# Substitutions in an antibody Fv modelled against a GST N-terminal domain-containing protein

The starting design is an antibody Fv whose loops sit across helices and neighbouring loops of its target, a GST N-terminal domain-containing protein. All structures and outcomes here are computed, not measured.

Target: MSVSSQTTSFSLYHHRSCPFCAYTRSAMKPIDIEVEERDIVRNPAYRSELINGGGRAQVPCLRIESKGKVRWLYESQDIVRYLQRHAAQSADHNQTA

Starting design: VH: DVQLQESGPGLVKPSQSLSLTCSVTGYSITSLDFWNWIRQFPGNKLEWMGYIIYNGDTIYNPSLKNRVSITRDTSKNQFFLKLNSVTAEDTARYYCTRMTDPLHYWGQGTLVTVSA VL: DIVMTQSQKFMSTSVGDRVSITCKASQNIYFLPAWYQQKPGQSPKLLIYSADRRNTGVPDRFTGSGSGTDFTLTINNMKSEDLADYFCQQRMSMPLTFGAGTKLELK

Computed backbone of the complex, before any changes:
């Protein structure tokens, strides 16, 4: 089903020890959305991606790619709310289909 | 208008427990925020003690060596600090705080003196 | 623990001066620290957070800068209401840690 719902892809730029990142990862678990995790300390290329795309090395940051367009969303609460809204919209679409 | 107000005894004897209450108005402590206790020692040094979050999970500063406990009562919109086995080194102004990513809101703080 | 060091405990300054308060982290932190202002008898107030962003109501004479381990809070055109203690804080890793503070005083 990830293939049939894969019009948007999500990547979370994070660091294992960051409290805001840990909070975000925990809050994401009950949300039924696949999010790739990109640890910026373990892989310096992810840190470079975050700076070049998002504008700063702040974590957590969600990279949202849809229809060839990329959005970089900072701040843990905004990330969680965004994913919750997206999951709710996807569930409503599947129910009506 | 969110307000945080600390309350509790201002004087505690050594080896006893320090207990404080944070009363929160204008906002639910079950929100996605971090609900912290932070203390400020004489000489102005600040120490983060720990937080409790929306699902009741807690994280504590390891420097407190399991002496600290943070709990809550969601029906009263309050969260609590307990610090066991206090010494004079625990004398400080204790703040309860609400931290978002990225903002941070502080109560007025309450002075707790540990003295015989 | 990440140690945040503010090497200057006191700084003497005058109204109108440009003031720079420094903070050094014991290891690389991957975004700018938060900066707090505390006036006598008051709670700390957030001034600057991630990527040198000012909190609501903070005058534009306050700016944050730096990278890696070395960070600076700059006050341009110092005013008398800016006399306070200033603290840096890292939010990169638990436990959350603060610098020991820098007190601005009049000459």
């Amino acid at each position: 089903m990830s293939v049939s719902s894969q019009t948007t892809s999500f990547s979370l730029y994070h660091h294992r020890s960051c409290p805001f990142c840990a909070y975000t990862r925990s809050a994401m678990k009950p949300i039924d959305i696949e999010v790739e995790e990109r640890d910026i300390v373990r892989n310096p290329a992810y840190r470079s991606e975050l700076i070049n795309g998002g504008g700063r090395a702040q974590v957590p940051c969600l990279r949202i790619e849809s229809k060839g367009k990329v959005r970089w969303l900072y701040e843990s609460q905004d990330i969680v709310r965004y994913l919750q809204r997206h999951a709710a919209q996807s569930a409503d679409h599947n129910q009506t289909a | 208008d969110v307000q945080l107000q600390e309350s509790g005894p201002g004087l505690v004897k050594p080896s006893q427990s320090l207990s404080l209450t944070c009363s929160v108005t204008g906002y639910s402590i079950t929100s996605l925020d971090f609900w912290n206790w932070i203390r400020q020692f004489p000489g102005n040094k600040l120490e983060w003690m720990g937080y409790i979050i929306y699902n009741g999970d807690t994280i504590y500063n390891p420097s407190l060596k399991n002496r600290v406990s943070i709990t809550r009562d969601t029906s009263k919109n309050q969260f609590f600090l307990k610090l066991n086995s206090v010494t004079a080194e625990d004398t400080a102004r204790y703040y309860c705080t609400r931290m978002t990513d990225p903002l941070h809101y502080w109560g007025q703080g309450t002075l707790v003196t540990v003295s015989a | 623990d990440i140690v945040m060091t503010q090497s200057q405990k006191f700084m003497s300054t005058s109204v109108g001066d440009r003031v720079s308060i420094t903070c050094k982290a014991s290891q690389n932190i991957y975004f700018l620290p938060a900066w707090y202002q505390q006036k006598p008898g008051q709670s700390p107030k957030l001034l600057i957070y991630s990527a040198d962003r000012r909190n609501t109501g903070v005058p534009d004479r306050f700016t944050g800068s730096g990278s890696g381990t070395d960070f600076t809070l700059t006050i341009n055109n110092m005013k008398s209401e800016d006399l306070a203690d200033y603290f840096c804080q890292q939010r990169m890793s638990m436990p959350l840690t603060f610098g020991a503070g820098t007190k601005l005083e009049l000459k």

Numbering is sequential along each chain; binder residues are marked VH or VL, and unmarked residues belong to the target.

Target Phe20 is surrounded by VH Phe34, VH Met99, VH Asp101 and VL Arg91, while Tyr23 meets CDR-H1 and CDR-H2. The heavy chain also hydrogen-bonds to Ser76 and Gln77. The light chain covers Cys18, Pro19 and the loop from Arg56 to Val59.

## 1. VL N55F

This CDR-L2 substitution is predicted to be neutral, so the starting design remains the current lead. Neither asparagine nor phenylalanine makes lasting contact with the target.

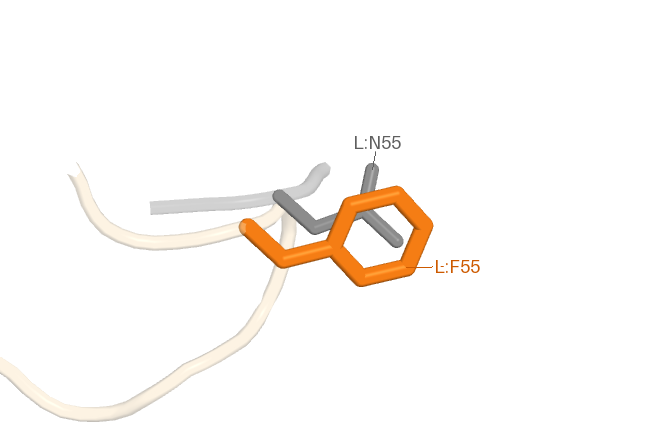
VL N55F, with no target residue near enough to draw; close-ups show old side chains in gray, new ones in orange and target residues in blue. The close-ups each come from a single predicted structure, whose polar contacts are dashed; the text follows the consensus of the predictions, so the two can differ.

## 2. VH P102R and VL M94L

The pair scores above the starting design and becomes the current lead. In CDR-H3, VH Arg102 keeps the proline's packing against Glu75 and adds a salt bridge to it. In CDR-L3, VL Leu94 rests on Pro19 as methionine did. Charge pairing is a plausible source of the gain, although the substitutions are not separated.

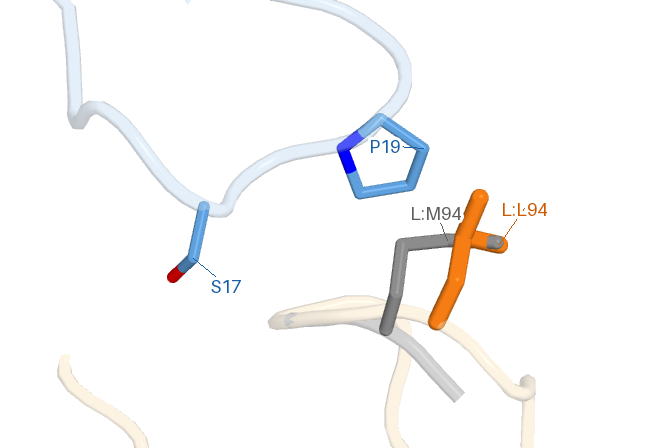
VL M94L beside target Ser17 and Pro19.

## 3. VH D101E and VL M92V

Predicted binding is about unchanged, and neither substitution is kept. The longer VH Glu101 in CDR-H3 retains the hydrogen bonds to Ser76 while avoiding aspartate's close approach to the like-charged Glu75. In CDR-L3, VL Val92 gives up packing on His15 and forms a backbone hydrogen bond with Cys18. The effects may be small or may cancel.

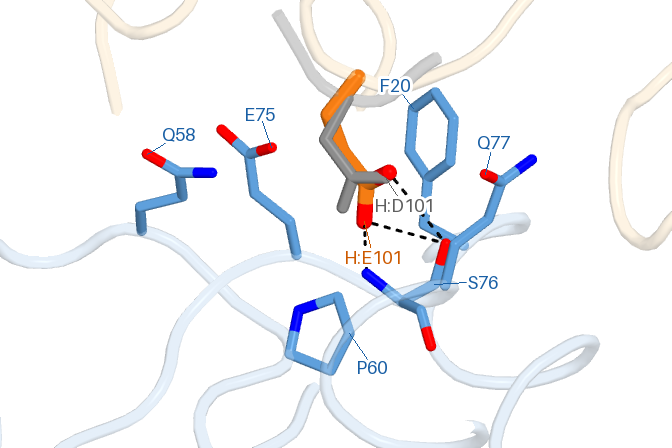
VH D101E among target Phe20, Glu75, Ser76 and Gln77.

## 4. VL R91G

This CDR-L3 variant scores below the current lead. The arginine packs against Phe20, whereas glycine only grazes Phe20 and Pro19. Nearby light-chain contacts with Gln58 and His15 also disappear, suggesting that a side chain here both covers the ring and supports the surrounding loops.

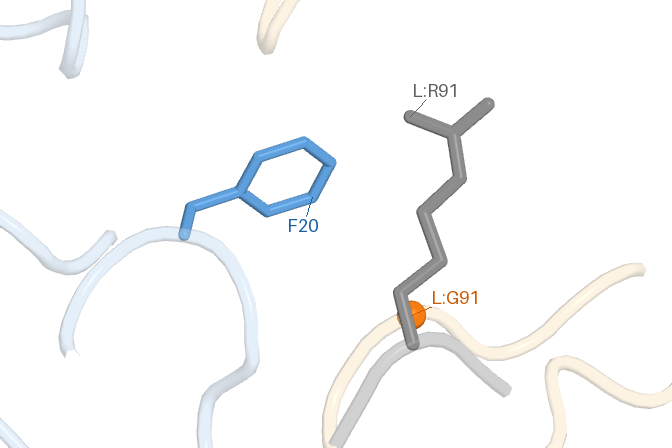
VL R91G next to target Phe20.

## 5. VH R102Y

Tyrosine at this CDR-H3 position is computed to be unfavorable. It hardly reaches Glu75 and, being uncharged, cannot replace the salt bridge. VH Tyr54 gains contact with Ala27, but VL Met92 leaves His15. The result supports a positive charge facing this acidic patch.

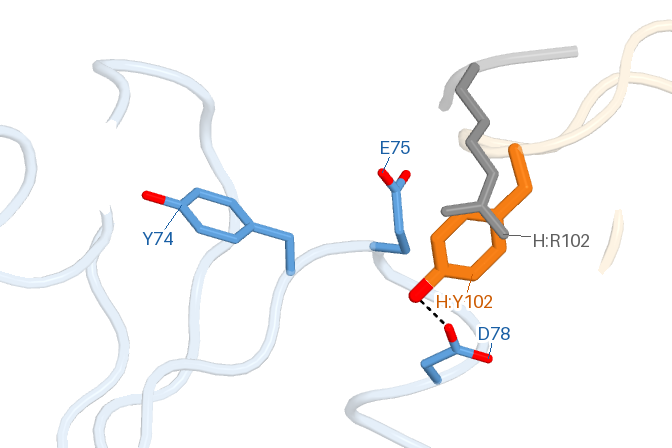
VH R102Y with target Tyr74, Glu75 and Asp78.

## 6. VL S50L

Predicted binding is weaker with this CDR-L2 substitution, so the serine stays. Leucine packs against Gln58, which serine only brushes in the current lead. That added contact does not explain the decline.

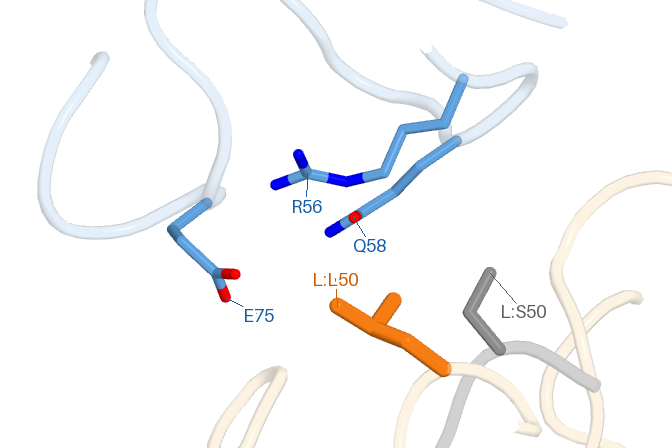
VL S50L near target Arg56, Gln58 and Glu75.

## 7. VH M99V and VL S93N

The variant is inferior to the current lead by the score. VH Val99 in CDR-H3 still packs on Phe20, and VL Asn93 in CDR-L3 keeps the contact with Ser17 while adding a hydrogen bond to His15. The shorter valine may cover Phe20 less well, but the contacts give no clear cause.

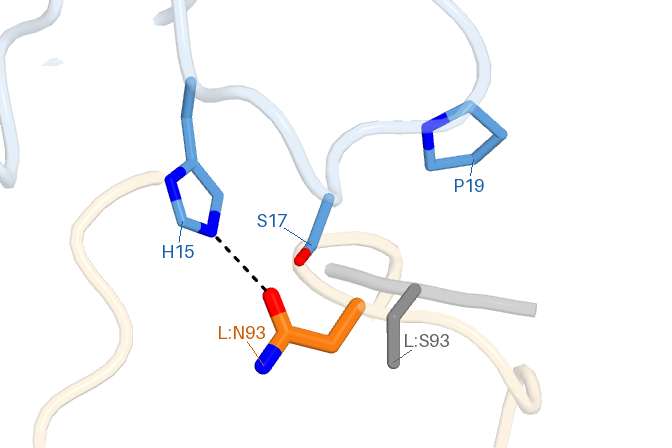
VL S93N with target His15, Ser17 and Pro19.

## 8. VH D101E, VL S50L, VL R91L and VL S93V

Together these are predicted to be beneficial, and all four pass into the current lead. VH Glu101 again preserves the Ser76 hydrogen bonds without crowding the charge of Glu75. VL Leu50 packs on Gln58 and now makes a backbone hydrogen bond with Arg56. VL Leu91 puts a nonpolar side chain against Phe20 in place of a charged one, while VL Val93 largely withdraws from Ser17.

CDR-L1 rearranges as well: VL Tyr30 reaches Ala57 and VL Leu32 meets Arg56 and Gln58, as VL Phe31 leaves Gln58 and Val59. VH Met99 loses contact with Phe20. No single substitution can be credited, and since VL S50L alone is computed to be unfavorable, its effect may depend on its neighbours.

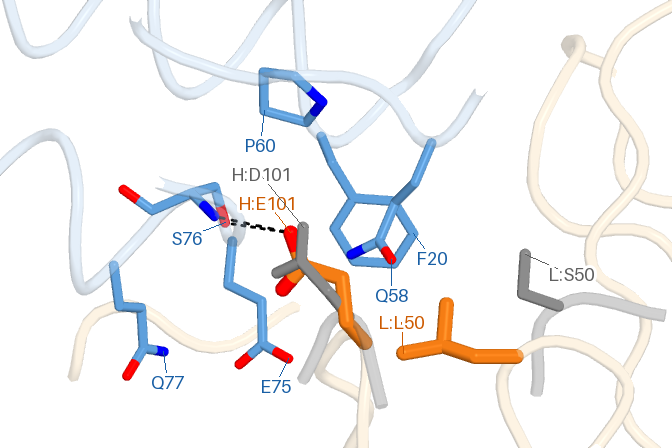
VH D101E and VL S50L, with target Phe20, Gln58, Glu75 and Ser76.

## 9. VH E101M and VL Y30Q

This pair scores below the current lead. VH Met101 packs on Phe20, Gln58, Pro60 and Glu75, but cannot reproduce the carboxylate's hydrogen bonds to Ser76. In CDR-L1, VL Gln30 loses the tyrosine's packing on Ala57. Either loss could outweigh the broader nonpolar contact.

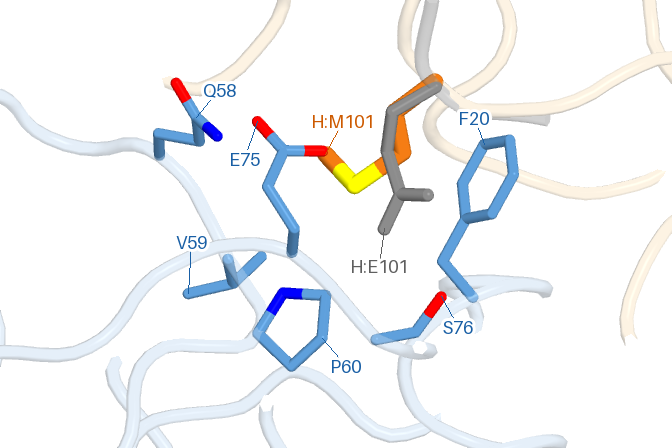
VH E101M among target Phe20, Gln58, Pro60, Glu75 and Ser76.

## 10. VL M92V

Predicted binding is much weaker. The CDR-L3 methionine now reaches Val59, whereas the short, branched valine only skims His15, Ser17, Cys18 and Pro19. VL Leu32 loses Arg56 and Gln58, and VL Leu50 loses its backbone hydrogen bond. Because valine was tolerated in the pair of variant 3, methionine's reach seems to matter particularly in the rearranged interface.

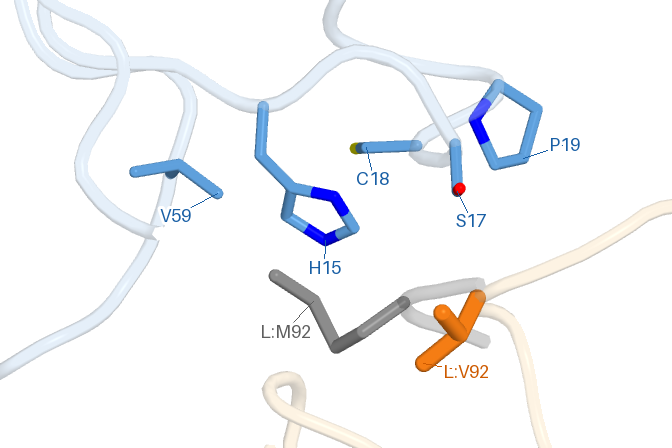
VL M92V with target His15, Ser17, Cys18, Pro19 and Val59.

## 11. VL L91H

Histidine in this CDR-L3 position is predicted to be strongly deleterious. It still packs on Phe20, but CDR-L1 loses contacts with Arg56, Ala57 and Gln58, and VH Glu101 moves close to the like-charged Glu75. The rigid, polar ring probably fits less well than leucine and displaces its neighbours.

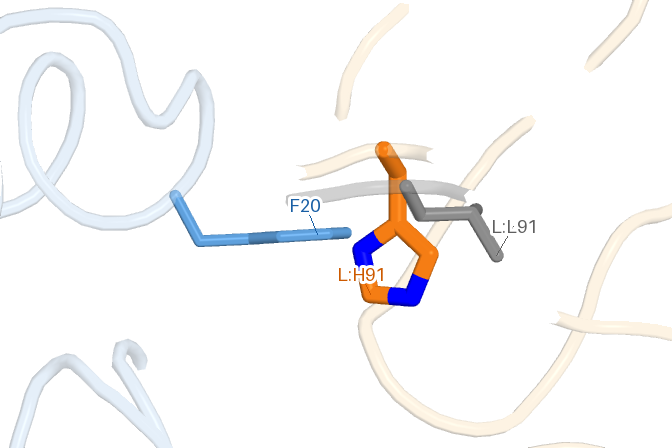
VL L91H against target Phe20.

## 12. VL L96F

The variant is superior by the score and becomes the current lead. The larger CDR-L3 side chain packs on Pro19, which leucine scarcely reaches; aromatic faces often pair well with proline rings. VL Tyr30 gains His15 and VL Phe31 gains Arg56 and Ala57, while VH Tyr51 leaves Pro19 and VL Leu32 leaves Arg56 and Gln58. The benefit may reflect this resettling as well as the direct contact.

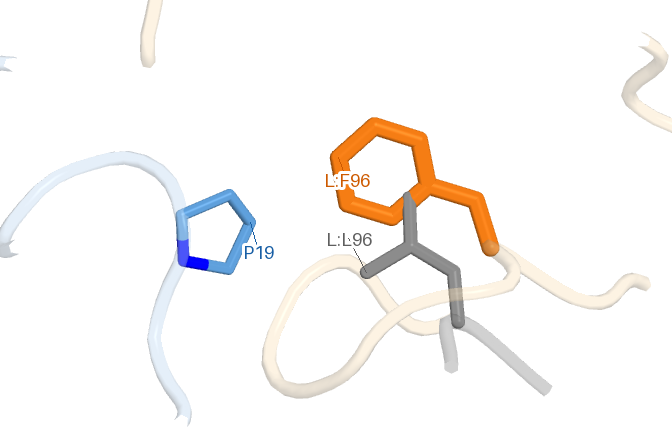
VL L96F beside target Pro19.

## 13. VH L32Y and VL M92I

The combination scores far below the current lead. In CDR-H1, VH Tyr32 gains a hydrogen bond to Gln84 but loses packing on Tyr23 and the backbone hydrogen bonds to Tyr23 and Gln77. VL Ile92 lacks methionine's packing on His15 and Cys18. The hydrogen bond from VH Asp33 to Gln77 and the salt bridge from VH Arg102 to Asp78 also break, so either substitution could contribute.

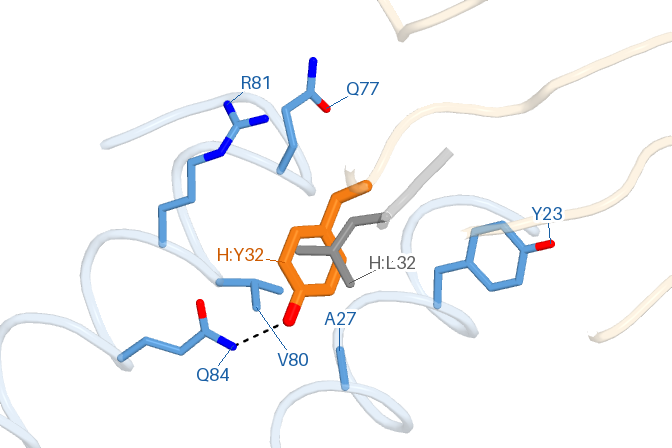
VH L32Y with target Tyr23, Gln77, Val80 and Gln84.

## 14. VH I53F and VL F31A

These substitutions are computed to be highly unfavorable. The model finds no reliable placement, so new contacts cannot be described. In the current lead, VH Ile53 in CDR-H2 packs on Tyr23, and VL Phe31 in CDR-L1 covers Arg56, Ala57 and Gln58. Phenylalanine may crowd the first site, while alanine would leave the second exposed.

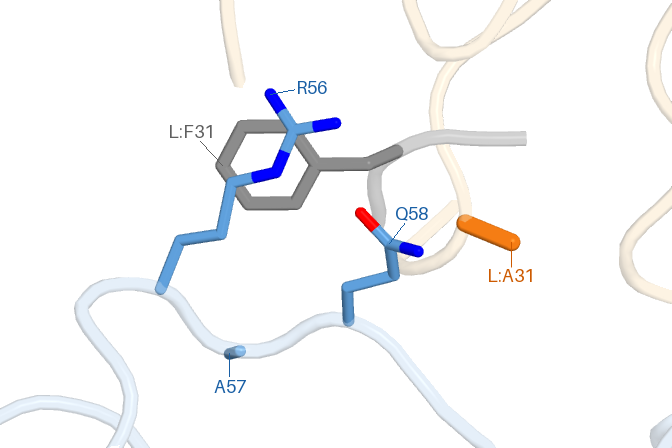
VL F31A laid onto the earlier design's pose, with target Arg56, Ala57 and Gln58.

## 15. VH Y27K, VH Y54K, VL V93A and VL L94Y

Predicted binding is far weaker, and the pose is again uncertain. VH Tyr27 in CDR-H1 and VL Val93 in CDR-L3 have only marginal contacts to lose. The likelier causes are replacing the CDR-H2 ring of VH Tyr54 on Tyr23 and Ala27 with a charge, or enlarging VL Leu94 against Pro19, but neither is isolated.

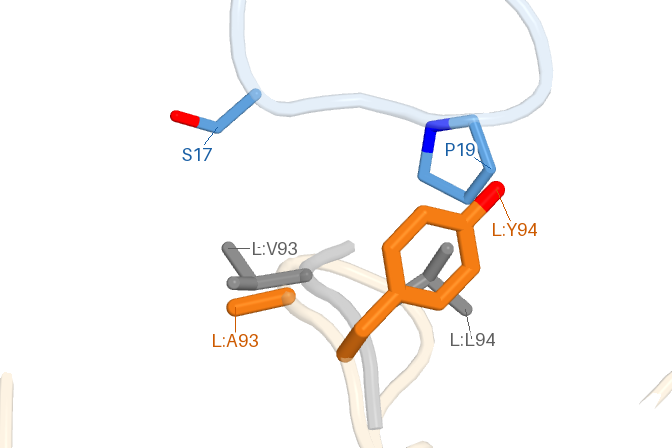
VL L94Y and VL V93A laid onto the earlier design's pose, near target Ser17 and Pro19.

## 16. VH I53F and VL M92I

This variant also scores far below the current lead, with no trustworthy pose. It alters the CDR-H2 contact with Tyr23 and the CDR-L3 contacts with His15 and Cys18. Both substitutions appear in earlier low-scoring pairs, but neither is tested alone.

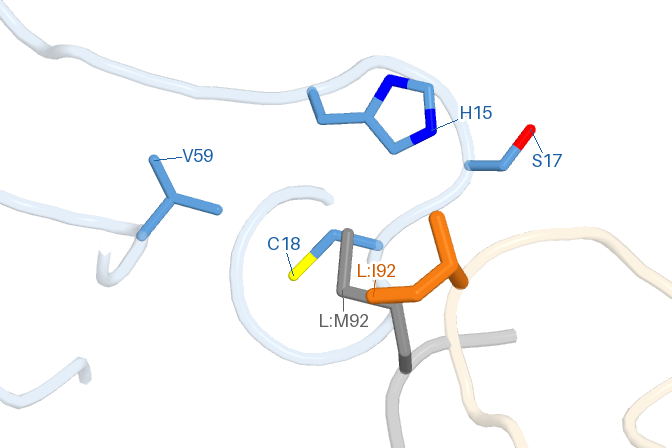
VL M92I with target His15, Ser17, Cys18 and Val59.

## The final design and what the predictions favor

Variant 12 is the best overall, scoring far above the starting design with a confidently modelled interface. It carries VH D101E and P102R, and VL S50L, R91L, S93V, M94L and L96F.

Final design: VH: DVQLQESGPGLVKPSQSLSLTCSVTGYSITSLDFWNWIRQFPGNKLEWMGYIIYNGDTIYNPSLKNRVSITRDTSKNQFFLKLNSVTAEDTARYYCTRMTERLHYWGQGTLVTVSA VL: DIVMTQSQKFMSTSVGDRVSITCKASQNIYFLPAWYQQKPGQSPKLLIYLADRRNTGVPDRFTGSGSGTDFTLTINNMKSEDLADYFCQQLMVLPFTFGAGTKLELK

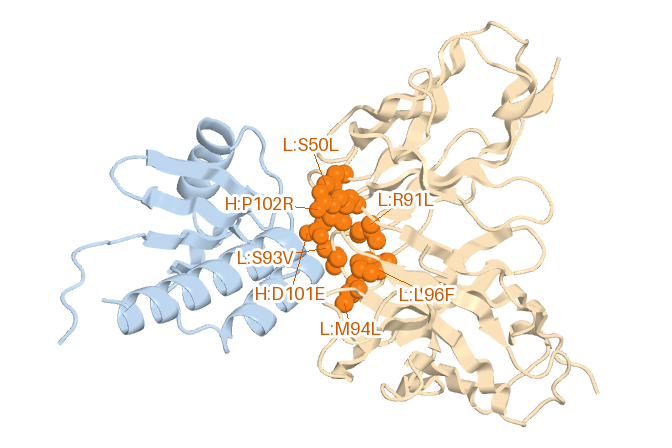
The final complex, with the target in pale blue, the binder in pale orange and side chains that differ from the start as orange spheres.

The predictions favor nonpolar cover for Pro19 and Phe20: VL Leu94 and VL Phe96 on the proline, and VL Leu91, VH Phe34 and VH Met99 on the phenylalanine. Tyr23 is held by VH Leu32, VH Ile53 and VH Tyr54. Beside this core, the target appears to want a carboxylate at VH 101 for Ser76 and a positive charge at VH 102 for Glu75 and Asp78, with CDR-H1 hydrogen-bonding to Gln77.

On the light-chain side, the models favor a long, flexible methionine at VL 92 against His15 and Cys18, and retain aromatics at VL 30 and VL 31 along the Arg56 loop. They argue against glycine or histidine at VL 91, tyrosine at VH 102 and, in the later interface, valine at VL 92. Evidence from combined substitutions also cautions against extra bulk beside Tyr23 and against trading the Ser76 hydrogen bonds for packing.